# Designing a minibinder against a PORR domain-containing protein

The target is a PORR domain-containing protein from Glycine subgen. Soja.

Target sequence: MLNTRVDKLHTKVLFMQELGFLYEKALRACARLPAIFGYDVENNLWPKFVYLVKEMERDLEELNRFPQYFGFSLKERIVPRHLHLKERGVRIPLNRMLMWGNEKFYAKWK

Starting binder: MKVRSAEELMALLTEDQKELLFKLQKRNSPQSRRAFFNYLRHRFGFSPEEARSLMEKFSELIKESQ

Folding the sequences together gives this model.
């Protein structure tokens, strides 16, 4: 009988490797975002990766420093904040873009 | 021992997939190159030689567009 927890870890480590993470960093990223085991790869994680590369045009190295990126809602936080900063010609690190609550973020980047 | 040509491999990609791969190749960082290679290997089952060949083709296309 397969161990479902081990299978989920393996699947998420493979996903991180598809993003160019070396194996050790993929393990560490999964450990830093335990909620990742509850996220669907094709309908949740992959769209976030695609948006980062295609729309935000960010270096994948930023995911090494901030794997928590995948823990944020694409529709409710990532997209609206990216567009807001883009309108203002601003580019900031992902953690400063995403960690703040809405009130603080939008007050800062009026 | 048949290795598919870069043109044959390119024909297997959707336009959305090509756009993603172009963005990764333009970045040309160590991590983006690994992401490109691993994407082809894992998602398409391309051989290492086929993946490298397609990466070279994308590099050529980028140079031609600049």
């Amino acid at each position: 009988m397969l161990n479902t927890r081990v299978d989920k870890l393996h699947t998420k480590v493979l996903f991180m490797q598809e993003l160019g993470f070396l194996y050790e960093k993929a393990l560490r990223a999964c450990a830093r975002l335990p909620a990742i085991f509850g996220y669907d790869v094709e309908n949740n994680l992959w769209p976030k990766f695609v948006y980062l590369v295609k729309e935000m045009e960010r270096d994948l190295e930023e995911l090494n420093r901030f794997p928590q990126y995948f823990g944020f809602s694409l529709k409710e936080r990532i997209v609206p904040r990216h567009l807001h900063l883009k309108e203002r010609g601003v580019r900031i690190p992902l953690n400063r873009m995403l960690m703040w609550g809405n009130e603080k973020f939008y007050a800062k980047w009026k | 021992m048949k290795v598919r040509s870069a043109e044959e491999l390119m024909a297997l990609l959707t336009e959305d997939q090509k756009e993603l791969l172009f963005k990764l190749q333009k970045r040309n960082s160590p991590q983006s190159r690994r992401a490109f290679f691993n994407y082809l290997r894992h998602r398409f089952g391309f051989s290492p030689e086929e993946a490298r060949s397609l990466m070279e083709k994308f590099s050529e296309l980028i140079k031609e567009s600049q």

None of these binders has been made or tested, so every structure and binding effect is a prediction.

## The surface around target L60

Problem: Binder S32, in helix 3, only grazes target L60. What does the replacement S32K do?

Solution: The design scores far below the starting binder, which remains the incumbent. No reliable bound arrangement emerges. So faint a contact explains little, though a long, charged lysine may fit poorly here.

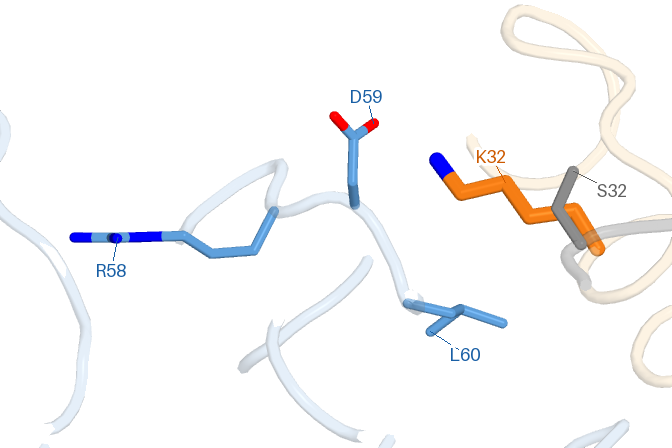
S32K near target R58, D59 and L60, with the old side chain gray, the new one orange and target residues blue. The close-ups each come from a single predicted structure, whose polar contacts are dashed; the description keeps to bonds found in a majority of the models.

Problem: Binder Q31 hydrogen-bonds to target N64 and the backbone of target L19, and rests against target G20 and L60. How does Q31L fare?

Solution: Predicted affinity is far lower, and the binder's placement becomes uncertain. Leucine cannot make the amide's hydrogen bonds, which probably help position helix 3.

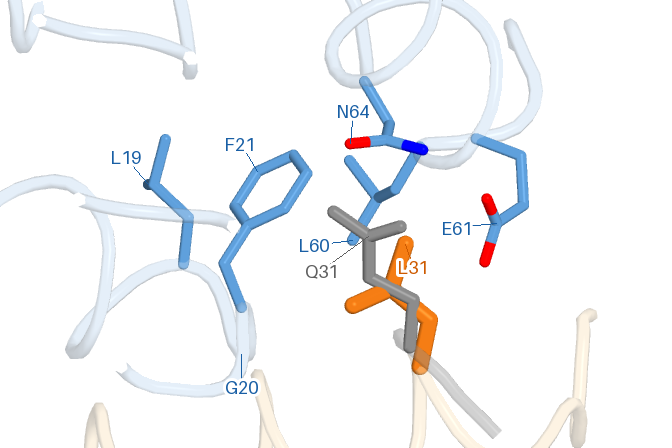
Q31L with target L19, G20, L60 and N64.

Problem: Binder L24, in helix 2, lies against target V53. Does its isomer, in L24I, make a difference?

Solution: The replacement is predicted to be neutral and is not kept. I24 touches target F49 instead, while binder D16, K23 and R27 gain contacts with target K54, V53 and E57, respectively. Either hydrophobic shape seems acceptable.

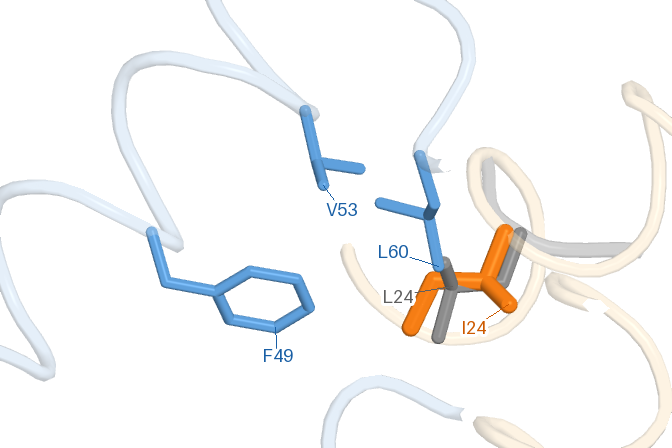
L24I with target F49, V53 and L60.

Problem: Q31D puts a different polar group where the binder hydrogen-bonds to target L19 and N64. What follows?

Solution: This design underperforms badly in silico, with no dependable docking. Aspartate is shorter, charged and unable to donate a hydrogen bond, so polarity alone is apparently insufficient.

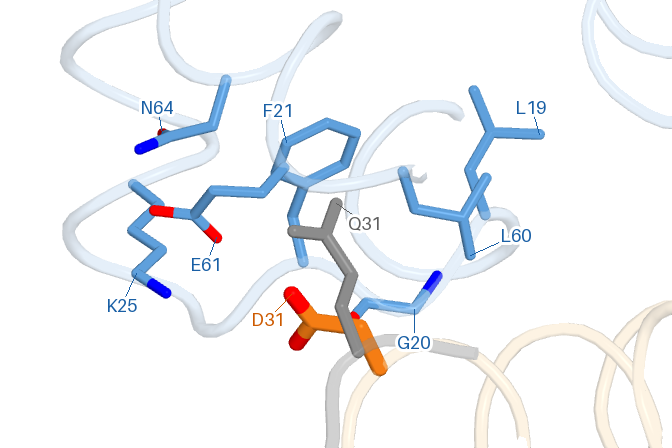
Q31D with target L19, G20, L60 and N64.

Problem: Binder R27 lies against target D59 and forms a salt bridge with it. What happens when R27Q removes the charge?

Solution: Predicted affinity is higher, and this design becomes the incumbent. Q27 still touches D59 and hydrogen-bonds to the backbone of target R58 and L60, while binder K23 gains contact with target V53. A compact amide matched to the backbone may be worth more than a flexible salt bridge.

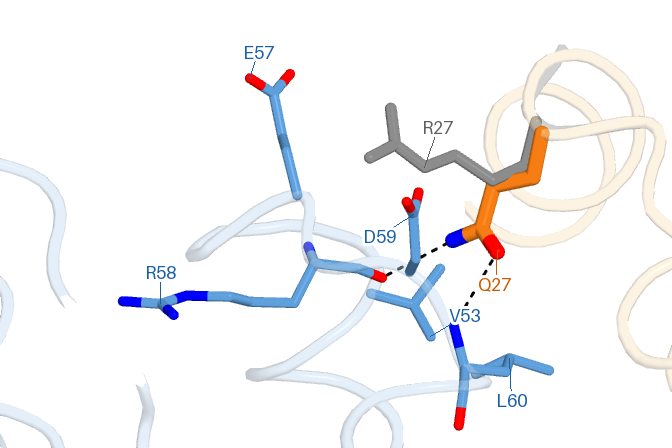
R27Q with target E57, R58, D59 and L60.

## The hydrophobic face from target W46 to L60

Problem: The ring of binder Y39, in helix 3, sits against target W46. What is the effect of Y39D?

Solution: The replacement is predicted to be strongly deleterious, leaving no trustworthy complex. A small carboxylate probably cannot cover the tryptophan as an aromatic ring does.

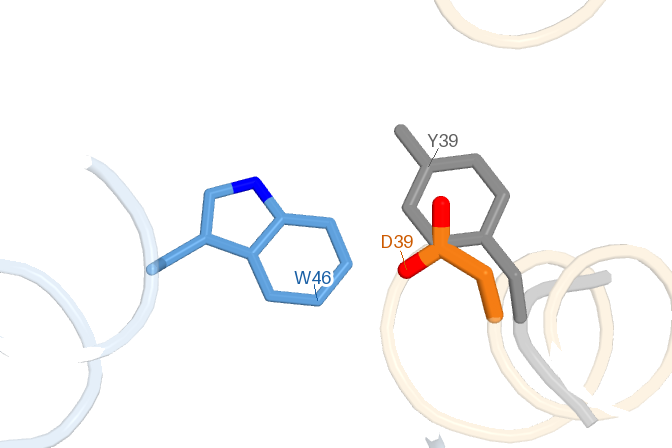
Y39D with target W46.

Problem: In the incumbent, binder L24 touches both target V53 and L60. How does L24N, similar in size but polar, compare?

Solution: It scores far below the incumbent and finds no settled position on the target. Burying an amide among hydrocarbon side chains likely costs hydrogen bonds to water without replacing them.

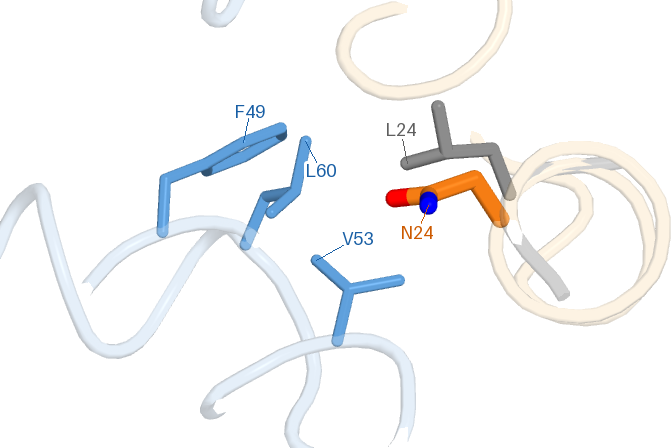
L24N, laid onto the earlier design's pose, with target F49, V53 and L60.

Problem: With Q27 in place, binder Q31 still hydrogen-bonds to target L19 and N64 and touches target G20 and L60. What does Q31L do in this background?

Solution: Predicted affinity is lower than the incumbent's, although a bound arrangement emerges this time. L31 touches G20 and L60 without the hydrogen bonds. Binder L20 also loses contact with target K54, and binder K23 with target V53. Packing alone seems unable to stand in for the amide.

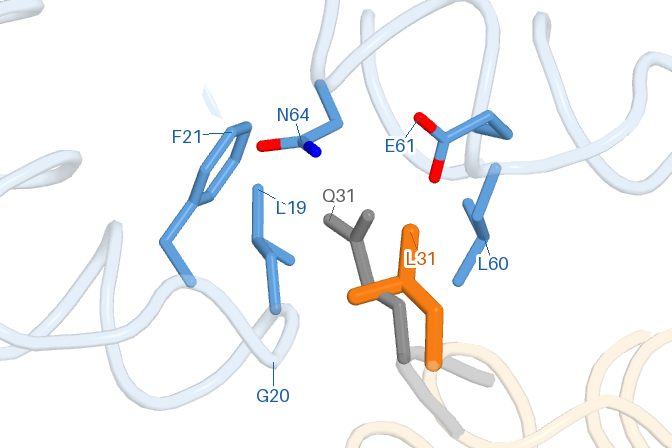
Q31L with target L19, G20, L60 and N64.

## Helix 3 beside target E18 and L19

Problem: Binder H42 leans on target E18 and hydrogen-bonds to it. How does H42R perform?

Solution: It outperforms the incumbent in silico and takes its place. R42 stays against E18, but its hydrogen bond goes to the backbone of target L14. Longer reach may be the advantage, perhaps helped by positive charge near the glutamate.

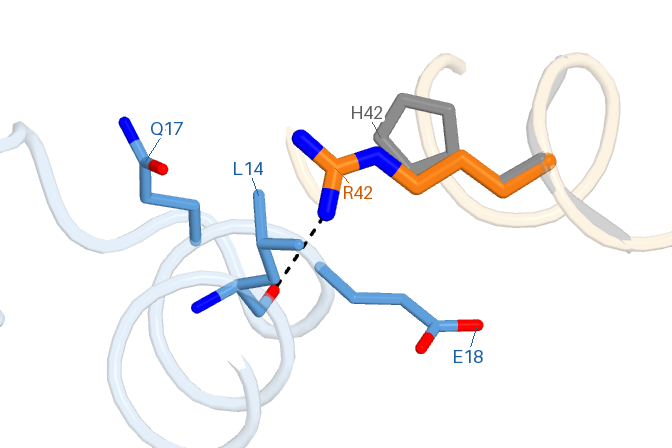
H42R with target L14, Q17 and E18.

Problem: The methyl group of binder A35 meets target L19. What comes of enlarging it with A35V?

Solution: The replacement is predicted to be deleterious. V35 reaches target F49 and L60 as well as L19, but binder L24 loses target L60 and binder R34 loses target L22. The added bulk may displace neighbouring contacts, and valine also suits helices less well than alanine.

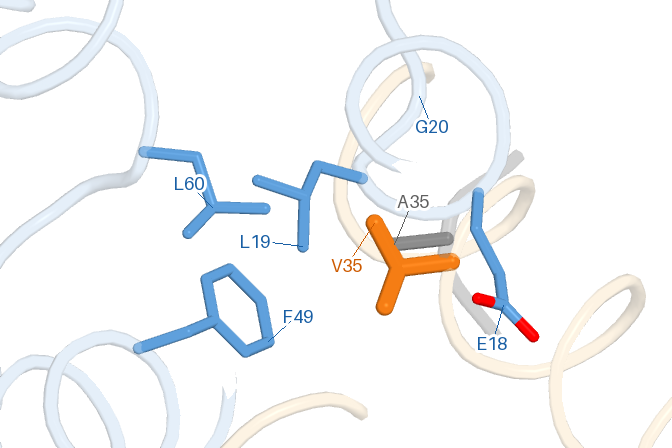
A35V with target L19, F49 and L60.

## Helix 2 beside target K54

Problem: Binder L20 nestles against target W46, V53 and K54. What does L20Q do?

Solution: Predicted affinity is much lower, and the binder cannot be placed reliably. As with L24N, a polar amide probably mismatches a largely hydrophobic surface.

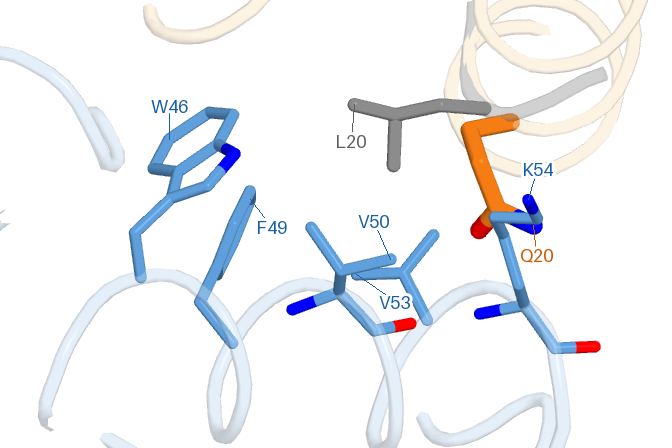
L20Q, laid onto the earlier design's pose, with target W46, V53 and K54.

Problem: In the incumbent, binder D16 forms a salt bridge with target K54. How does a large aromatic replacement, D16W, compare?

Solution: The design scores below the incumbent. W16 rests on target V50, a contact that apparently does not repay the lost charge pairing.

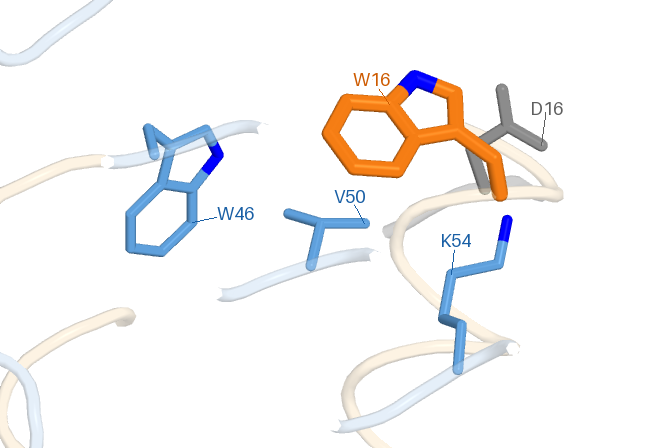
D16W with target W46, V50 and K54.

## The arginines of helix 3

Problem: Binder R34 hydrogen-bonds to the backbone of target G20 and lies along target G20 and L22. What happens with R34N?

Solution: It underperforms in silico. N34 retains only the packing against G20, and is probably too short to make the hydrogen bond or reach L22.

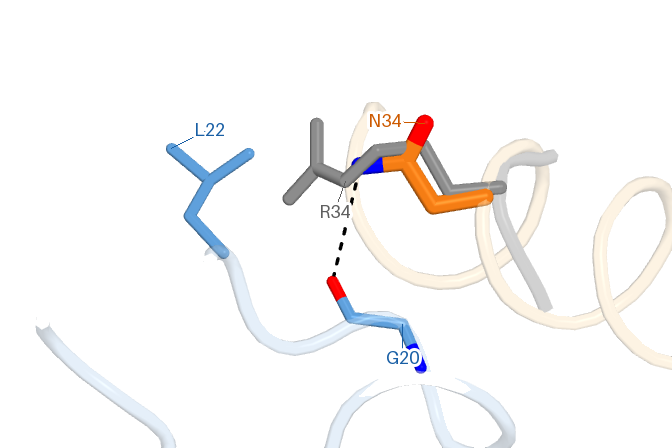
R34N with target G20 and L22.

Problem: Binder R43 forms salt bridges with target E18 and E42 and lies against target E18 and W46. What is the effect of R43F?

Solution: Predicted affinity is about the same, so R43 stays. F43 touches only W46. Binder L20 shifts from target W46 to V50, and binder E19 loses its salt bridge with target K54. Aromatic packing may offset the losses, but the contacts alone do not explain the tie.

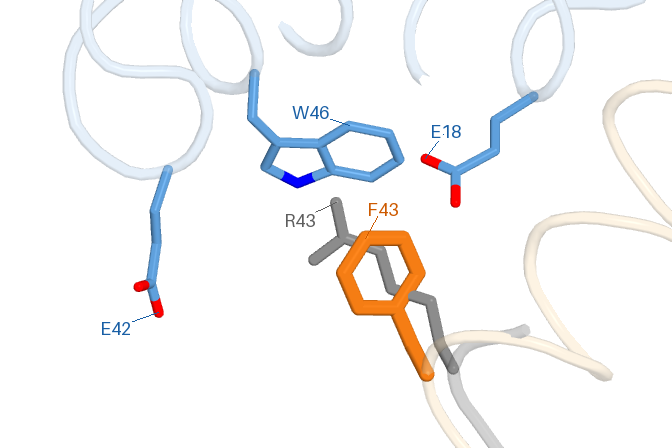
R43F with target E18, E42 and W46.

## The contact helices and their periphery

Problem: Binder Y39 rests on target W46, while binder E15, L21 and F44 have no consistent target contact. How do E15D, L21G, Y39F and F44A fare together?

Solution: The design scores above the incumbent, and all four replacements carry forward. F39 keeps the W46 contact, the other three remain out of steady contact, and binder K23 stops packing against target K54. These contacts do not explain the gain, and no single replacement can be credited.

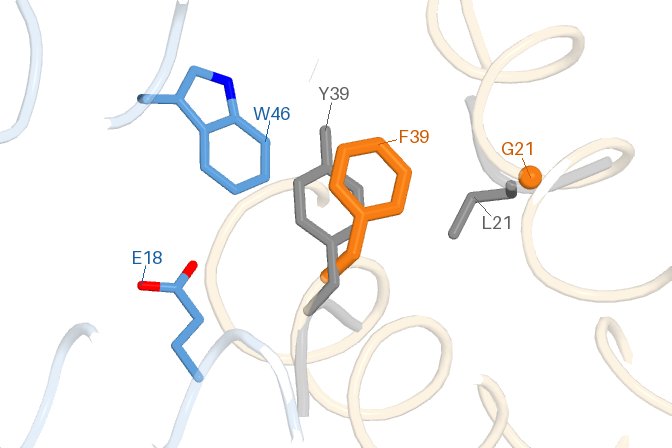
Y39F and L21G with target E18 and W46.

Problem: Binder L24 still sits against target V53 and L60. What does the longer, charged side chain of L24R do?

Solution: The replacement is predicted to be severely deleterious, and no convincing complex forms. With isoleucine tolerated and asparagine also disfavored, the site appears to need a nonpolar side chain.

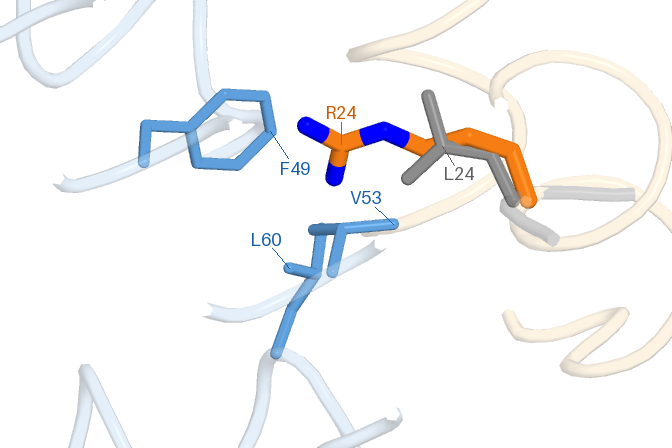
L24R, laid onto the earlier design's pose, with target F49, V53 and L60.

Problem: Binder E19 pairs with target K54, and binder R34 touches target G20 and L22. Binder A35 meets target L19, and binder R43 engages target E18, E42 and W46. What follows from combining E19D, R34E, A35P and R43V?

Solution: Predicted affinity is far lower, with no reliable binding geometry. Proline may disrupt helix 3, and losing two arginines while adding a glutamate may disfavor an acidic stretch of the target. The individual effects cannot be separated.

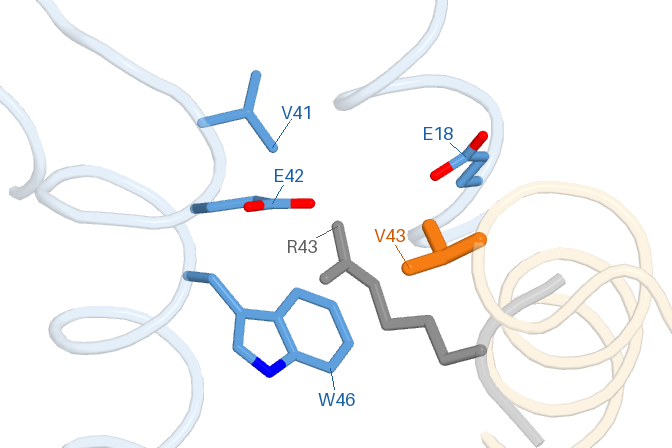
R43V with target E18, V41, E42 and W46.

Problem: Binder K2 lies in a loop with no lasting target contact. Does K2P matter?

Solution: The design scores level with the incumbent and is not kept. P2 likewise makes no steady contact, and a terminal loop probably accommodates proline easily.

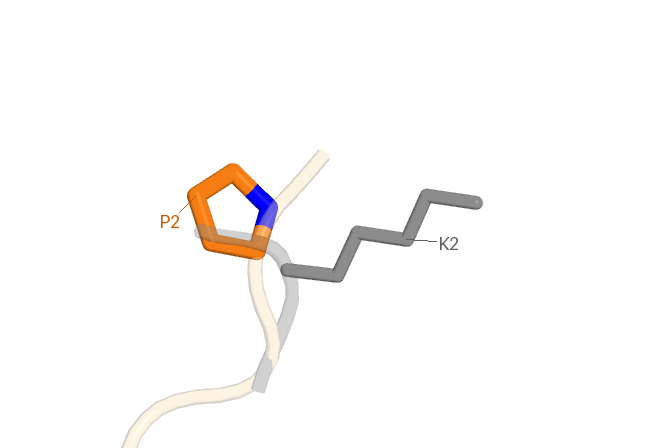
K2P, with no target residue close enough to be drawn.

## The whole interface

The best design carries E15D, L21G, R27Q, Y39F, H42R and F44A. Its predicted affinity is far higher than the starting binder's, and its interface is modelled with confidence.

Final binder: MKVRSAEELMALLTDDQKELGFKLQKQNSPQSRRAFFNFLRRRAGFSPEEARSLMEKFSELIKESQ

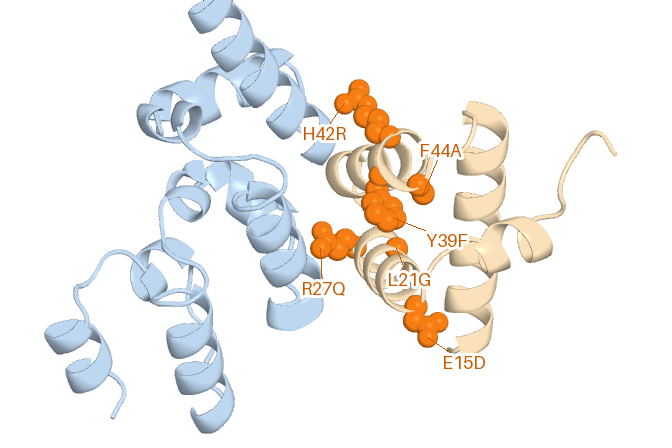
The final complex, with the target pale blue, the binder pale orange and side chains that differ from the start as orange spheres.

The predictions favor a hydrophobic center: binder L20 and L24 against target W46, V53 and L60, an aromatic ring at binder position 39 against target W46, and a small alanine at position 35 against target L19. Beside it, they favor glutamines at binder positions 27 and 31, hydrogen-bonding to the target backbone and, for Q31, to target N64.

Around the rim, they favor an acidic binder D16 facing target K54 and a long R34 reaching target G20 and L22. Arginine is preferred to histidine at binder position 42, although its contacts are not among the steady ones in the final model. Position 43 accepts arginine or phenylalanine.

The replacements to avoid, by these predictions, put polar or charged groups in the hydrophobic center, lysine at binder position 32 or extra bulk at position 35, or give up the amide of Q31, the charge of D16 or the reach of R34.